The target was a DUF3310 domain-containing protein from Pseudomonadales.

Target sequence: MVNHPPHYTGHPSGVECIEVAEHLPFCLGNAFEYLYLRDAKGNPLENIEKAIWYVNRHQETYPDKPALPEEAREALGMIVVHEPHPFGAAMLLIAGPQQCGSYDACMEMLKAEAERLRSGAAPRQAA

Starting nanobody, numbered sequentially along the chain: QVQLQESGGGLVQAGGSLRLSCAASGNTYLFNFVGWYRQAPGKEREFVAAIFSDGFTLYADSVKGRFTISRDNAKNTVYLQMNSLKPEDTAVYYCASLLPDYWGQGTQVTVSS

Co-folded model of the target and the binder:
């Protein structure tokens, strides 16, 4: 079993990122992880910008995604209900069923949050 | 603009039941992820239950087995059936959508011992 440092594993859902991310195509898995760990590792603004880059890359090159198995859908659902807007919605668009919406909507929400942070607003944290 | 309207709250005796409804006004869209949250006085808002557009459901551990979330897509309405109610279930219950990000005004549920 891989243990994470306490400050790194404190997501309020109690659900590990890998339970969702390992079922995603490479770029979407990276985007999901940058959002999940946005406050635990590095700079929140940079992590959001990296997530945007990976979502856009996925859309440009290989936009398909497989449906998550039931266990990963449950994991995703539990993560997103503990996330503040826009992160719960963005994660749902990255990892959820295809009919949830578009990658453009995901990137628009994240870009607005990045701009909010650039203007000096406080990071929004999972609870 | 879309608004979520909760109804069905009230005062109920412990062990009793209530059914909450969440309807979207002026909206024909199916919500992709709709959830119920609750907030007791002086406490943080907490997750209760959620449902995807295809019927997949989620529950907080504290309500699992007692509460059932369902949806009626024809009426664009989500329901929360609350059975075996306890005093600790007393809270304002909010209906919320993640996609789009909309919140209801809340409905009070009070469970007396």
């Amino acid at each position: 079993m891989v243990n994470h440092p306490p400050h790194y594993t404190g997501h309020p859902s109690g659900v590990e990122c890998i339970e969702v991310a390992e079922h995603l195509p490479f770029c979407l898995g990276n985007a999901f992880e940058y959002l999940y760990l946005r406050d635990a590792k590095g700079n929140p603004l940079e992590n959001i910008e990296k997530a945007i880059w990976y979502v856009n890359r996925h859309q440009e090159t290989y936009p398909d995604k497989p449906a998550l198995p039931e266990e990963a859908r449950e994991a995703l659902g539990m993560i997103v209900v503990h996330e503040p807007h826009p992160f719960g919605a963005a994660m749902l668009l990255i990892a959820g069923p295809q009919q949830c919406g578009s990658y453009d909507a995901c990137m628009e929400m994240l870009k607005a949050e990045a701009e909010r942070l650039r203007s000096g607003a406080a990071p929004r944290q999972a609870a | 603009q879309v608004q979520l309207q909760e109804s069905g709250g009230g005062l109920v005796q412990a062990g009793g039941s209530l059914r909450l409804s969440c309807a979207a006004s002026g909206n024909t869209y199916l919500f992709n992820f709709v959830g119920w949250y609750r907030q007791a006085p002086g406490k943080e808002r907490e997750f209760v239950a959620a449902i995807f557009s295809d019927g997949f459901t989620l529950y907080a551990d504290s309500v699992k087995g007692r509460f059932t979330i369902s949806r009626d897509n024809a009426k664009n309405t989500v329901y929360l059936q609350m059975n075996s109610l306890k005093p600790e279930d007393t809270a304002v219950y909010y209906c919320a959508s993640l996609l789009p990000d909309y919140w209801g005004q809340g409905t009070q549920v009070t469970v007396s011992s």

All structures were computer models, and the effects on binding were predicted from those models rather than measured.

## Mutant 1: p.Phe52Lys

With p.Phe52Lys in CDR2, the nanobody was predicted to bind far worse than the starting design, which served as the first template. Phe52 had rested against the target's Arg73 and Leu92, whereas the lysine mutant could not be placed reliably. Trading an aromatic ring for a positive charge beside an arginine plausibly removed hydrophobic packing and added repulsion.

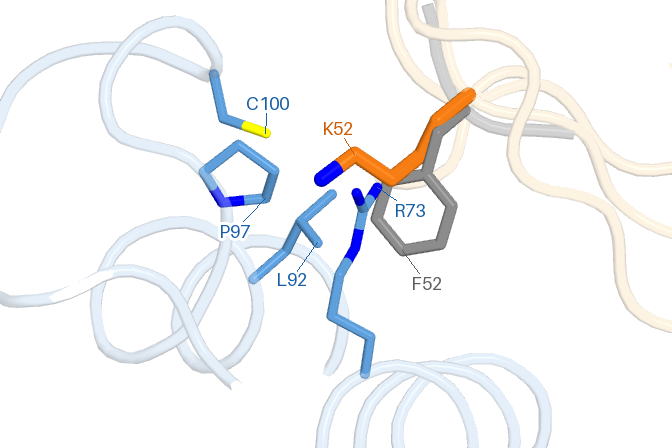
The p.Phe52Lys mutation overlaid on the template's pose, with the old side chain in gray, the new one in orange, and target residues including Arg73 and Leu92 in blue. Only one of the repeated predictions is pictured each time, with dashes for its possible hydrogen bonds; the text counts only contacts that most of the models share.

## Mutant 2: p.Leu58Arg

The CDR2 mutation p.Leu58Arg made predicted binding far worse. Leu58 had lain against a target helix at Glu74 and Gly77, where glycine's lack of a side chain allows a close approach. Arginine might have paired with the glutamate, but no dependable binding mode emerged, suggesting that a long, charged side chain suited this surface poorly. Leucine was retained.

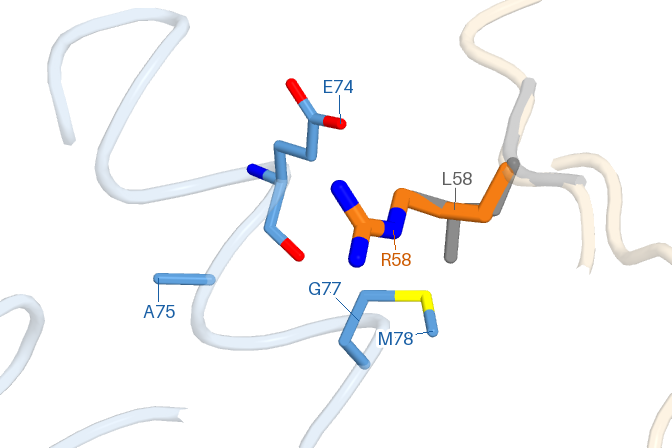
The p.Leu58Arg mutation superimposed on the template's pose near target Glu74, Gly77 and Met78.

## Mutant 3: p.Phe56Glu

A mutant carrying p.Phe56Glu in CDR2 was predicted to bind worse and was set aside. The phenylalanine had spanned the target's Glu70, Arg73 and Glu74, while glutamate only grazed Arg73. Binder Asn32 also lost its hydrogen bond to the backbone of target Cys100. The carbon stems of charged residues can support hydrophobic packing, and the new acid probably gave this up while facing repulsion from the target's glutamates.

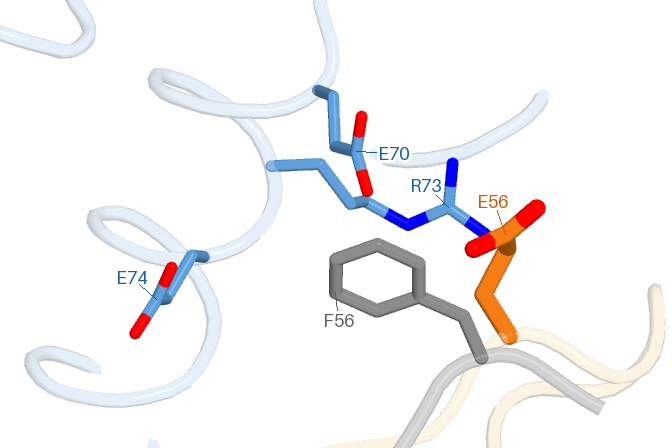
Position 56 in p.Phe56Glu, beside target Glu70, Arg73 and Glu74.

## Mutant 4: p.Asp54Ser

Introducing p.Asp54Ser into CDR2 gave a design predicted to bind far worse. Asp54 had formed a salt bridge with target Arg73, and the smaller, neutral serine found no lasting partner. With no other contact changes apparent, the missing charge pair was the likeliest cause. The template kept its aspartate.

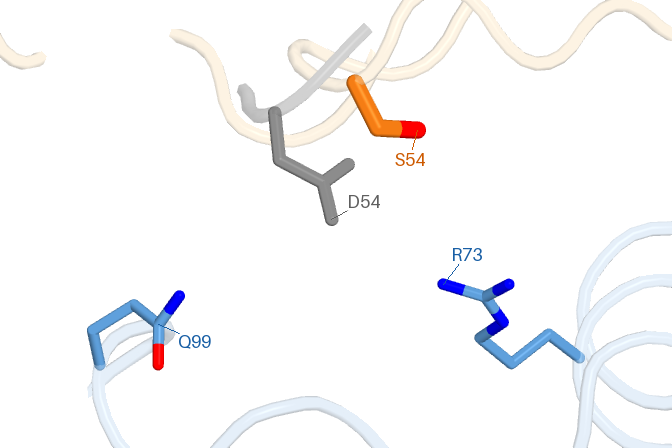
The p.Asp54Ser site with target Arg73 and Gln99.

## Mutant 5: p.Asp101Ser

The CDR3 mutant p.Asp101Ser was predicted to bind better and became the template. Both aspartate and serine sat against His85 in a target loop, so the contacts did not explain the gain. One possibility was that serine avoided the cost of partly burying a charge that had no salt bridge to compensate.

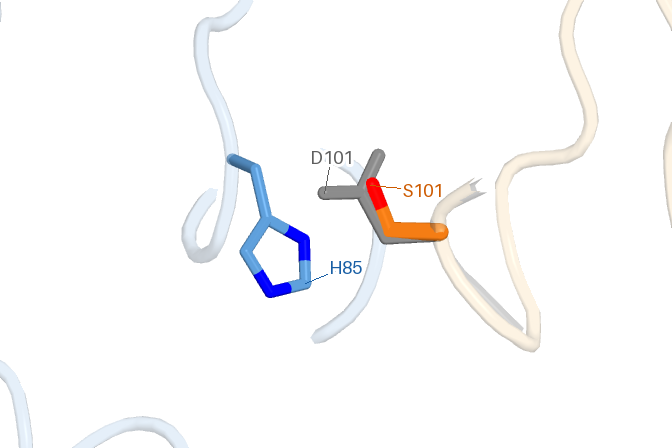
The p.Asp101Ser mutation next to target His85.

## Mutant 6: p.Leu58Phe

Adding p.Leu58Phe in CDR2 left predicted binding about the same. The ring kept leucine's contacts with target Glu74 and Gly77 and extended to Met78 and Val81, while binder Lys64 gained a salt bridge to Glu74. However, binder Leu98 came away from target Ala89 and Leu92. These gains and losses may have cancelled, and the mutation was not adopted.

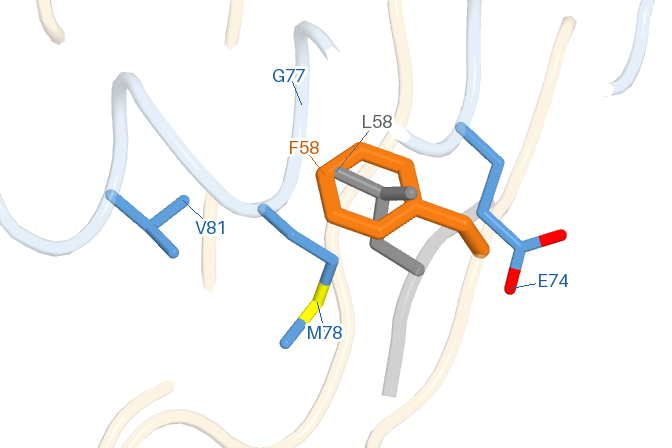
The p.Leu58Phe site facing target Glu74, Gly77, Met78 and Val81.

## Mutant 7: p.Leu58Met and p.Leu99Ser

Together, p.Leu58Met in CDR2 and p.Leu99Ser in CDR3 produced a nanobody predicted to bind far worse. In the template, Leu58 had met target Glu74 and Gly77, and Leu99 had covered a hydrophobic target patch of Ala89, Leu92, Leu93 and Cys100. The mutant had no trustworthy placement and was dropped. Putting a small polar residue over that patch was a plausible cause, although neither mutation was tested alone.

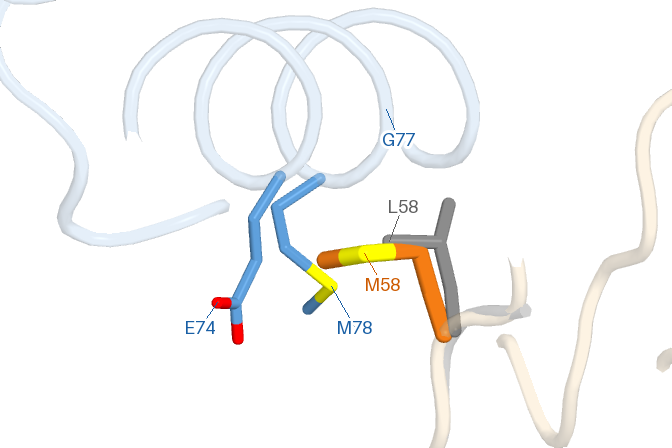
The p.Leu58Met mutation overlaid on the template's pose beside target Glu74, Gly77 and Met78.

## Mutant 8: p.Phe33Tyr

Predicted binding was far worse with p.Phe33Tyr in CDR1. Phe33 had nestled among the target's Val80, Val81 and Leu92, but tyrosine held only Val81. Binder Phe56 also lost target Glu70, and binder Leu98 lost target Leu92. The added hydroxyl probably fitted badly in these nonpolar surroundings, where it would need both space and a hydrogen-bond partner. Phenylalanine stayed.

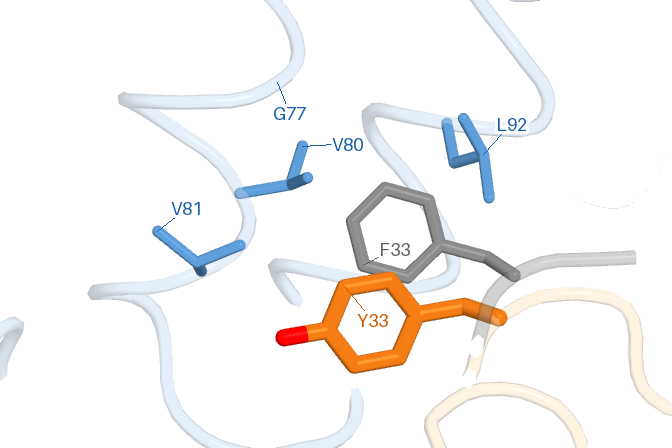
The p.Phe33Tyr mutation among target Gly77, Val80, Val81 and Leu92.

## Mutant 9: p.Asp54Trp and p.Leu58Met

The CDR2 double mutant with p.Asp54Trp and p.Leu58Met was predicted to bind far worse and was discarded. Tryptophan leaned on target Arg73 and Pro97 in place of the salt bridge to Arg73. Methionine kept target Gly77 but exchanged Glu74 for Met78 and Val81.

Elsewhere, binder Tyr37 gained a hydrogen bond to the Val81 backbone and binder Phe52 reached target Val80. Against this, binder Phe33 lost target Val80 and Leu92, and binder Phe47 lost Met78. The broken salt bridge echoed p.Asp54Ser, though the two mutations' effects could not be separated.

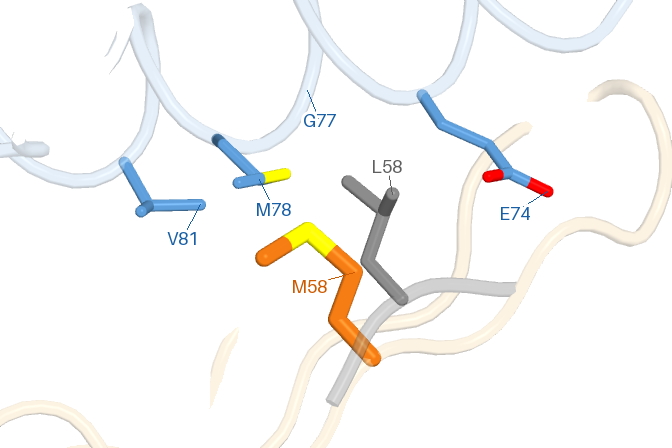
The p.Leu58Met mutation alongside target Glu74, Gly77, Met78 and Val81.

## Mutant 10: p.Phe52Tyr and p.Leu58Gln

Combining p.Phe52Tyr with p.Leu58Gln in CDR2 made modelled binding far worse, so neither was kept. In this template Phe52 touched target Leu92 and Pro97, of which tyrosine retained only Leu92. Gln58 preserved the contacts with target Glu74 and Gly77, added Met78, and hydrogen-bonded to the backbones of Glu74 and Met78. Meanwhile, binder Leu98 lost target Gly88 and Ala89.

The new bonds may have been worth little, since a helix backbone is already largely hydrogen-bonded, but either mutation could have driven the decline.

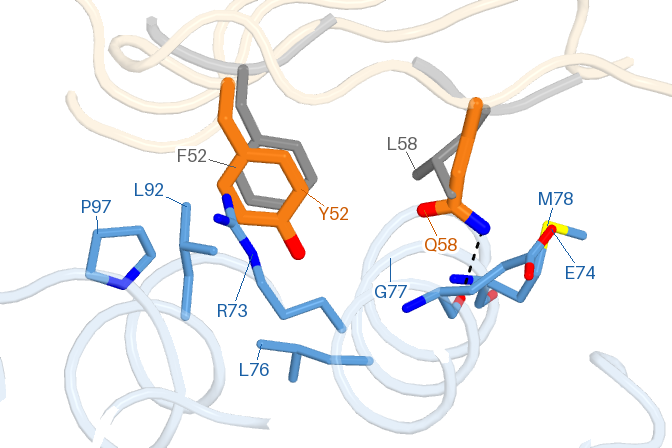
The p.Leu58Gln and p.Phe52Tyr sites with target residues including Glu74, Met78, Leu92 and Pro97.

## Mutant 11: p.Phe52Tyr and p.Asp54Glu

When p.Phe52Tyr was paired with p.Asp54Glu, also in CDR2, the design was predicted to bind far worse. Tyr52 left target Leu92 and Pro97 to lie against Gly77 and hydrogen-bond to the Arg73 backbone. Glu54 kept the negative charge yet lost the Arg73 salt bridge and made no persistent contact. This suggested that the bridge depended on geometry as well as charge, although either the longer acid or the nearby tyrosine could have disrupted it. The template was unchanged.

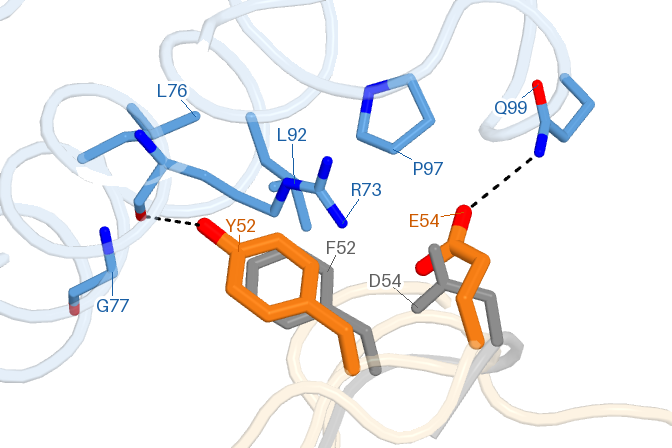
The p.Phe52Tyr and p.Asp54Glu mutations near target Arg73, Gly77, Leu92 and Pro97.

## Mutant 12: p.Phe56Tyr

Worse binding was predicted for p.Phe56Tyr in CDR2, and it was not carried forward. Tyrosine still lay against target Glu70 and Glu74 but no longer against Arg73. Glutamate at this position had also weakened that contact, so a polar group here may have interfered with packing along the arginine.

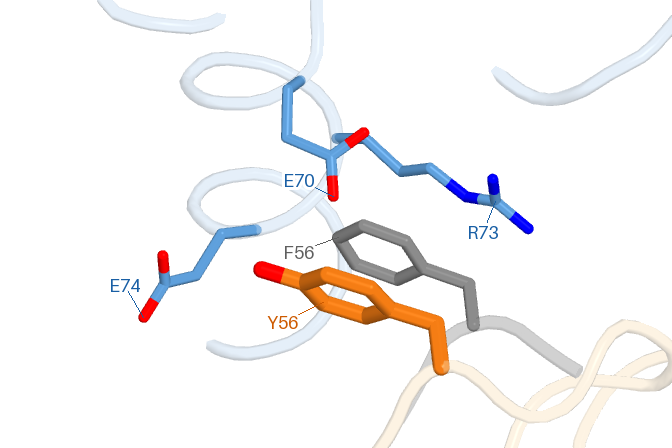
The p.Phe56Tyr mutation against target Glu70, Arg73 and Glu74.

## Mutant 13: p.Phe56Leu and p.Pro100Ser

A nanobody with p.Phe56Leu in CDR2 and p.Pro100Ser in CDR3 was predicted to bind better, and both mutations entered the template. Leu56 preserved the packing against target Glu70, Arg73 and Glu74 without an aromatic ring. Pro100 had made no consistent contact, whereas the backbone of Ser100 hydrogen-bonded to target His85. Replacing proline frees a backbone amide and loosens a loop, which may have enabled that bond.

Binder Tyr29 also gained contact with target Cys100 and hydrogen bonds to the target backbone at Cys100 and Gly101, while binder Leu98 withdrew from target Val80, Gly88 and Ala89. Neither mutation could be credited alone.

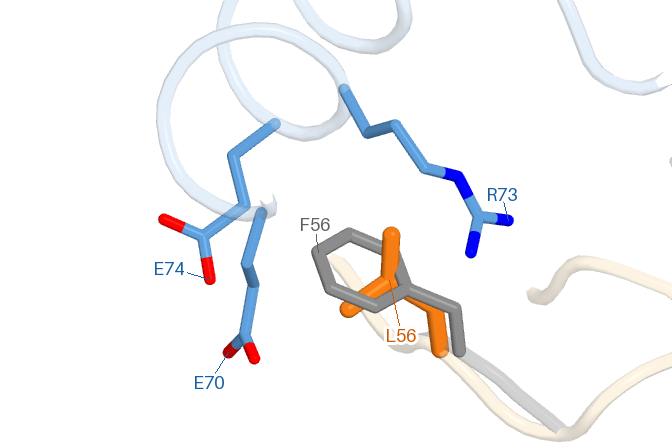
The p.Phe56Leu site beside target Glu70, Arg73 and Glu74.

## Mutant 14: p.Leu99Phe

The CDR3 mutant p.Leu99Phe was predicted to bind about as well as the template. Leucine had touched target Leu92 and Cys100, and the larger ring covered Ala89, Leu92, Leu93 and Met109. Binder Phe52 gained target Gly77 and Val80, and binder Asp54 gained target Pro97.

In exchange, binder Tyr29 lost its bond to target Gly101, and binder Phe33 and Tyr37 lost packing against target Leu92 and Val81, respectively. The extra bulk seemed only to redistribute contacts, and leucine remained.

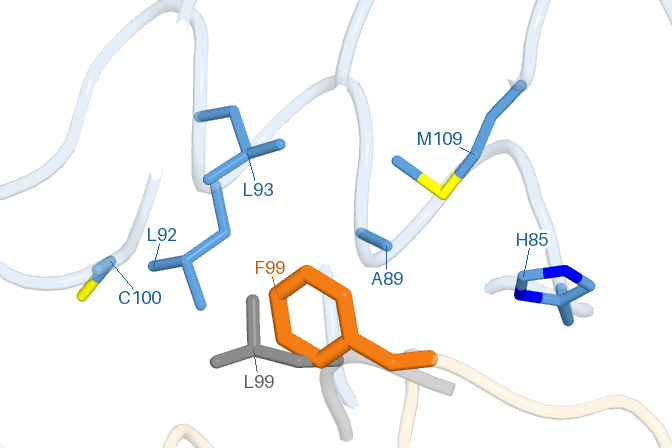
The p.Leu99Phe mutation among target residues including Ala89, Leu92, Leu93 and Met109.

## Mutant 15: p.Asn32Tyr

With p.Asn32Tyr in CDR1, the design was predicted to bind better and replaced the template. Asn32 had by then only brushed target Gln99, while tyrosine settled against Pro97 and Cys100. Binder Phe52 gained target Gly77 and binder Leu99 gained target Leu93, although binder Tyr29 lost its interactions with target Cys100 and Gly101. Aromatic rings pack well against proline, and the added nonpolar contact probably outweighed those losses.

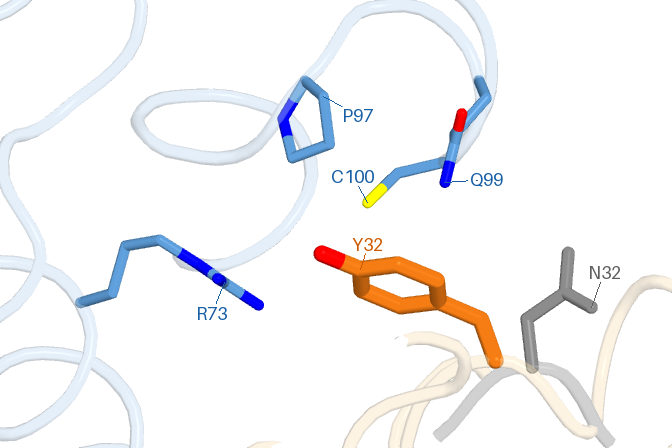
The p.Asn32Tyr site with target Pro97, Gln99 and Cys100.

## Mutant 16: p.Tyr32Asp and p.Ser101Asp

Making p.Tyr32Asp in CDR1 along with the CDR3 reversion p.Ser101Asp led to worse predicted binding. Asp32 found no stable contact to replace tyrosine's hold on target Pro97 and Cys100, and binder Leu99 also lost Cys100. Asp101 stayed against target His85, as serine had. The result agreed with the earlier single mutants favoring Tyr32 and Ser101, though each position's share was unknown. Neither aspartate was adopted.

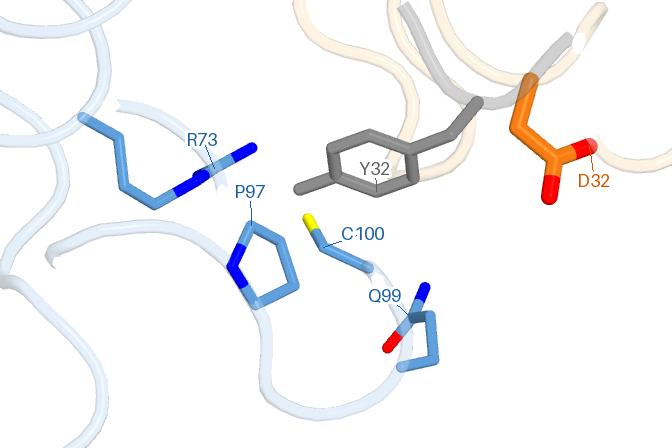
The p.Tyr32Asp mutation near target Arg73, Pro97, Gln99 and Cys100.

## Mutant 17: p.Leu58Phe

Repeated on the newer template, p.Leu58Phe in CDR2 left predicted binding essentially unchanged. Leucine and phenylalanine both contacted target Glu74, Gly77 and Met78. Binder Phe52 gained target Leu92, but binder Tyr37, Phe47 and Leu56 lost packing against target Val81, Met78 and Glu70, respectively. The ring again appeared to fit without a net benefit, so leucine was kept.

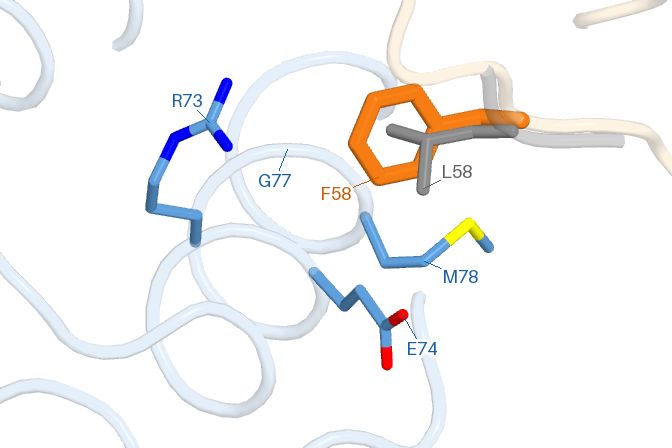
The p.Leu58Phe mutation beside target Glu74, Gly77 and Met78.

## The final design and what the predictions favored

Mutant 15 was the best design overall and was predicted to bind far better than the starting nanobody, with a confidently modelled interface. It carried p.Asn32Tyr, p.Phe56Leu, p.Pro100Ser and p.Asp101Ser.

Final sequence: QVQLQESGGGLVQAGGSLRLSCAASGNTYLFYFVGWYRQAPGKEREFVAAIFSDGLTLYADSVKGRFTISRDNAKNTVYLQMNSLKPEDTAVYYCASLLSSYWGQGTQVTVSS

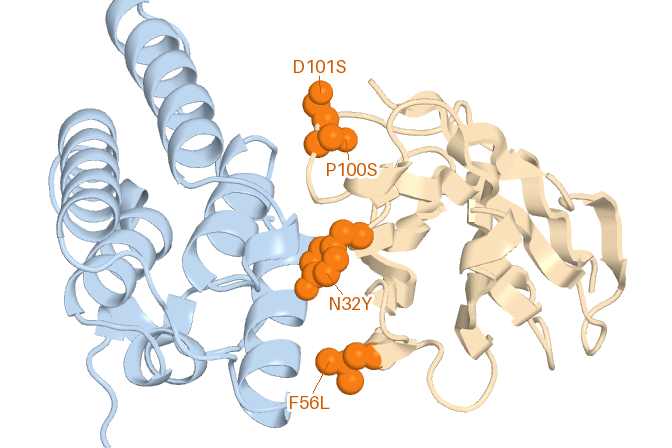
The whole final complex, with the target in pale blue, the binder in pale orange, and side chains that differ from the start as orange spheres.

The predictions favored a largely hydrophobic binder surface laid across the target's helices. At its center, binder Phe33 met target Gly77, Val80, Val81 and Leu92, supported by the nanobody's framework residues Tyr37 and Phe47 around Val81. Binder Leu58 covered target Glu74, Gly77 and Met78, and binder Leu99 covered target Leu92, Leu93 and Cys100. Phenylalanine was tolerated in place of either leucine but offered no advantage.

Around that core, the models favored binder Asp54 for its salt bridge to target Arg73, flanked by phenylalanine at 52 and a nonpolar leucine or phenylalanine at 56. They also preferred tyrosine at binder position 32, against target Pro97 and Cys100, and serine over aspartate at 101, beside target His85. Binder Ser100 added a backbone bond to His85, though its benefit was never isolated.

The changes to avoid, on these predictions, were breaking the Asp54 salt bridge, putting a positive charge at binder position 52 or 58, putting an acid at 56, and adding a ring hydroxyl at 33 or 56. Serine at 99, glutamine at 58, tyrosine at 52 and aspartate at 32 also looked unfavorable, but were seen only in double mutants.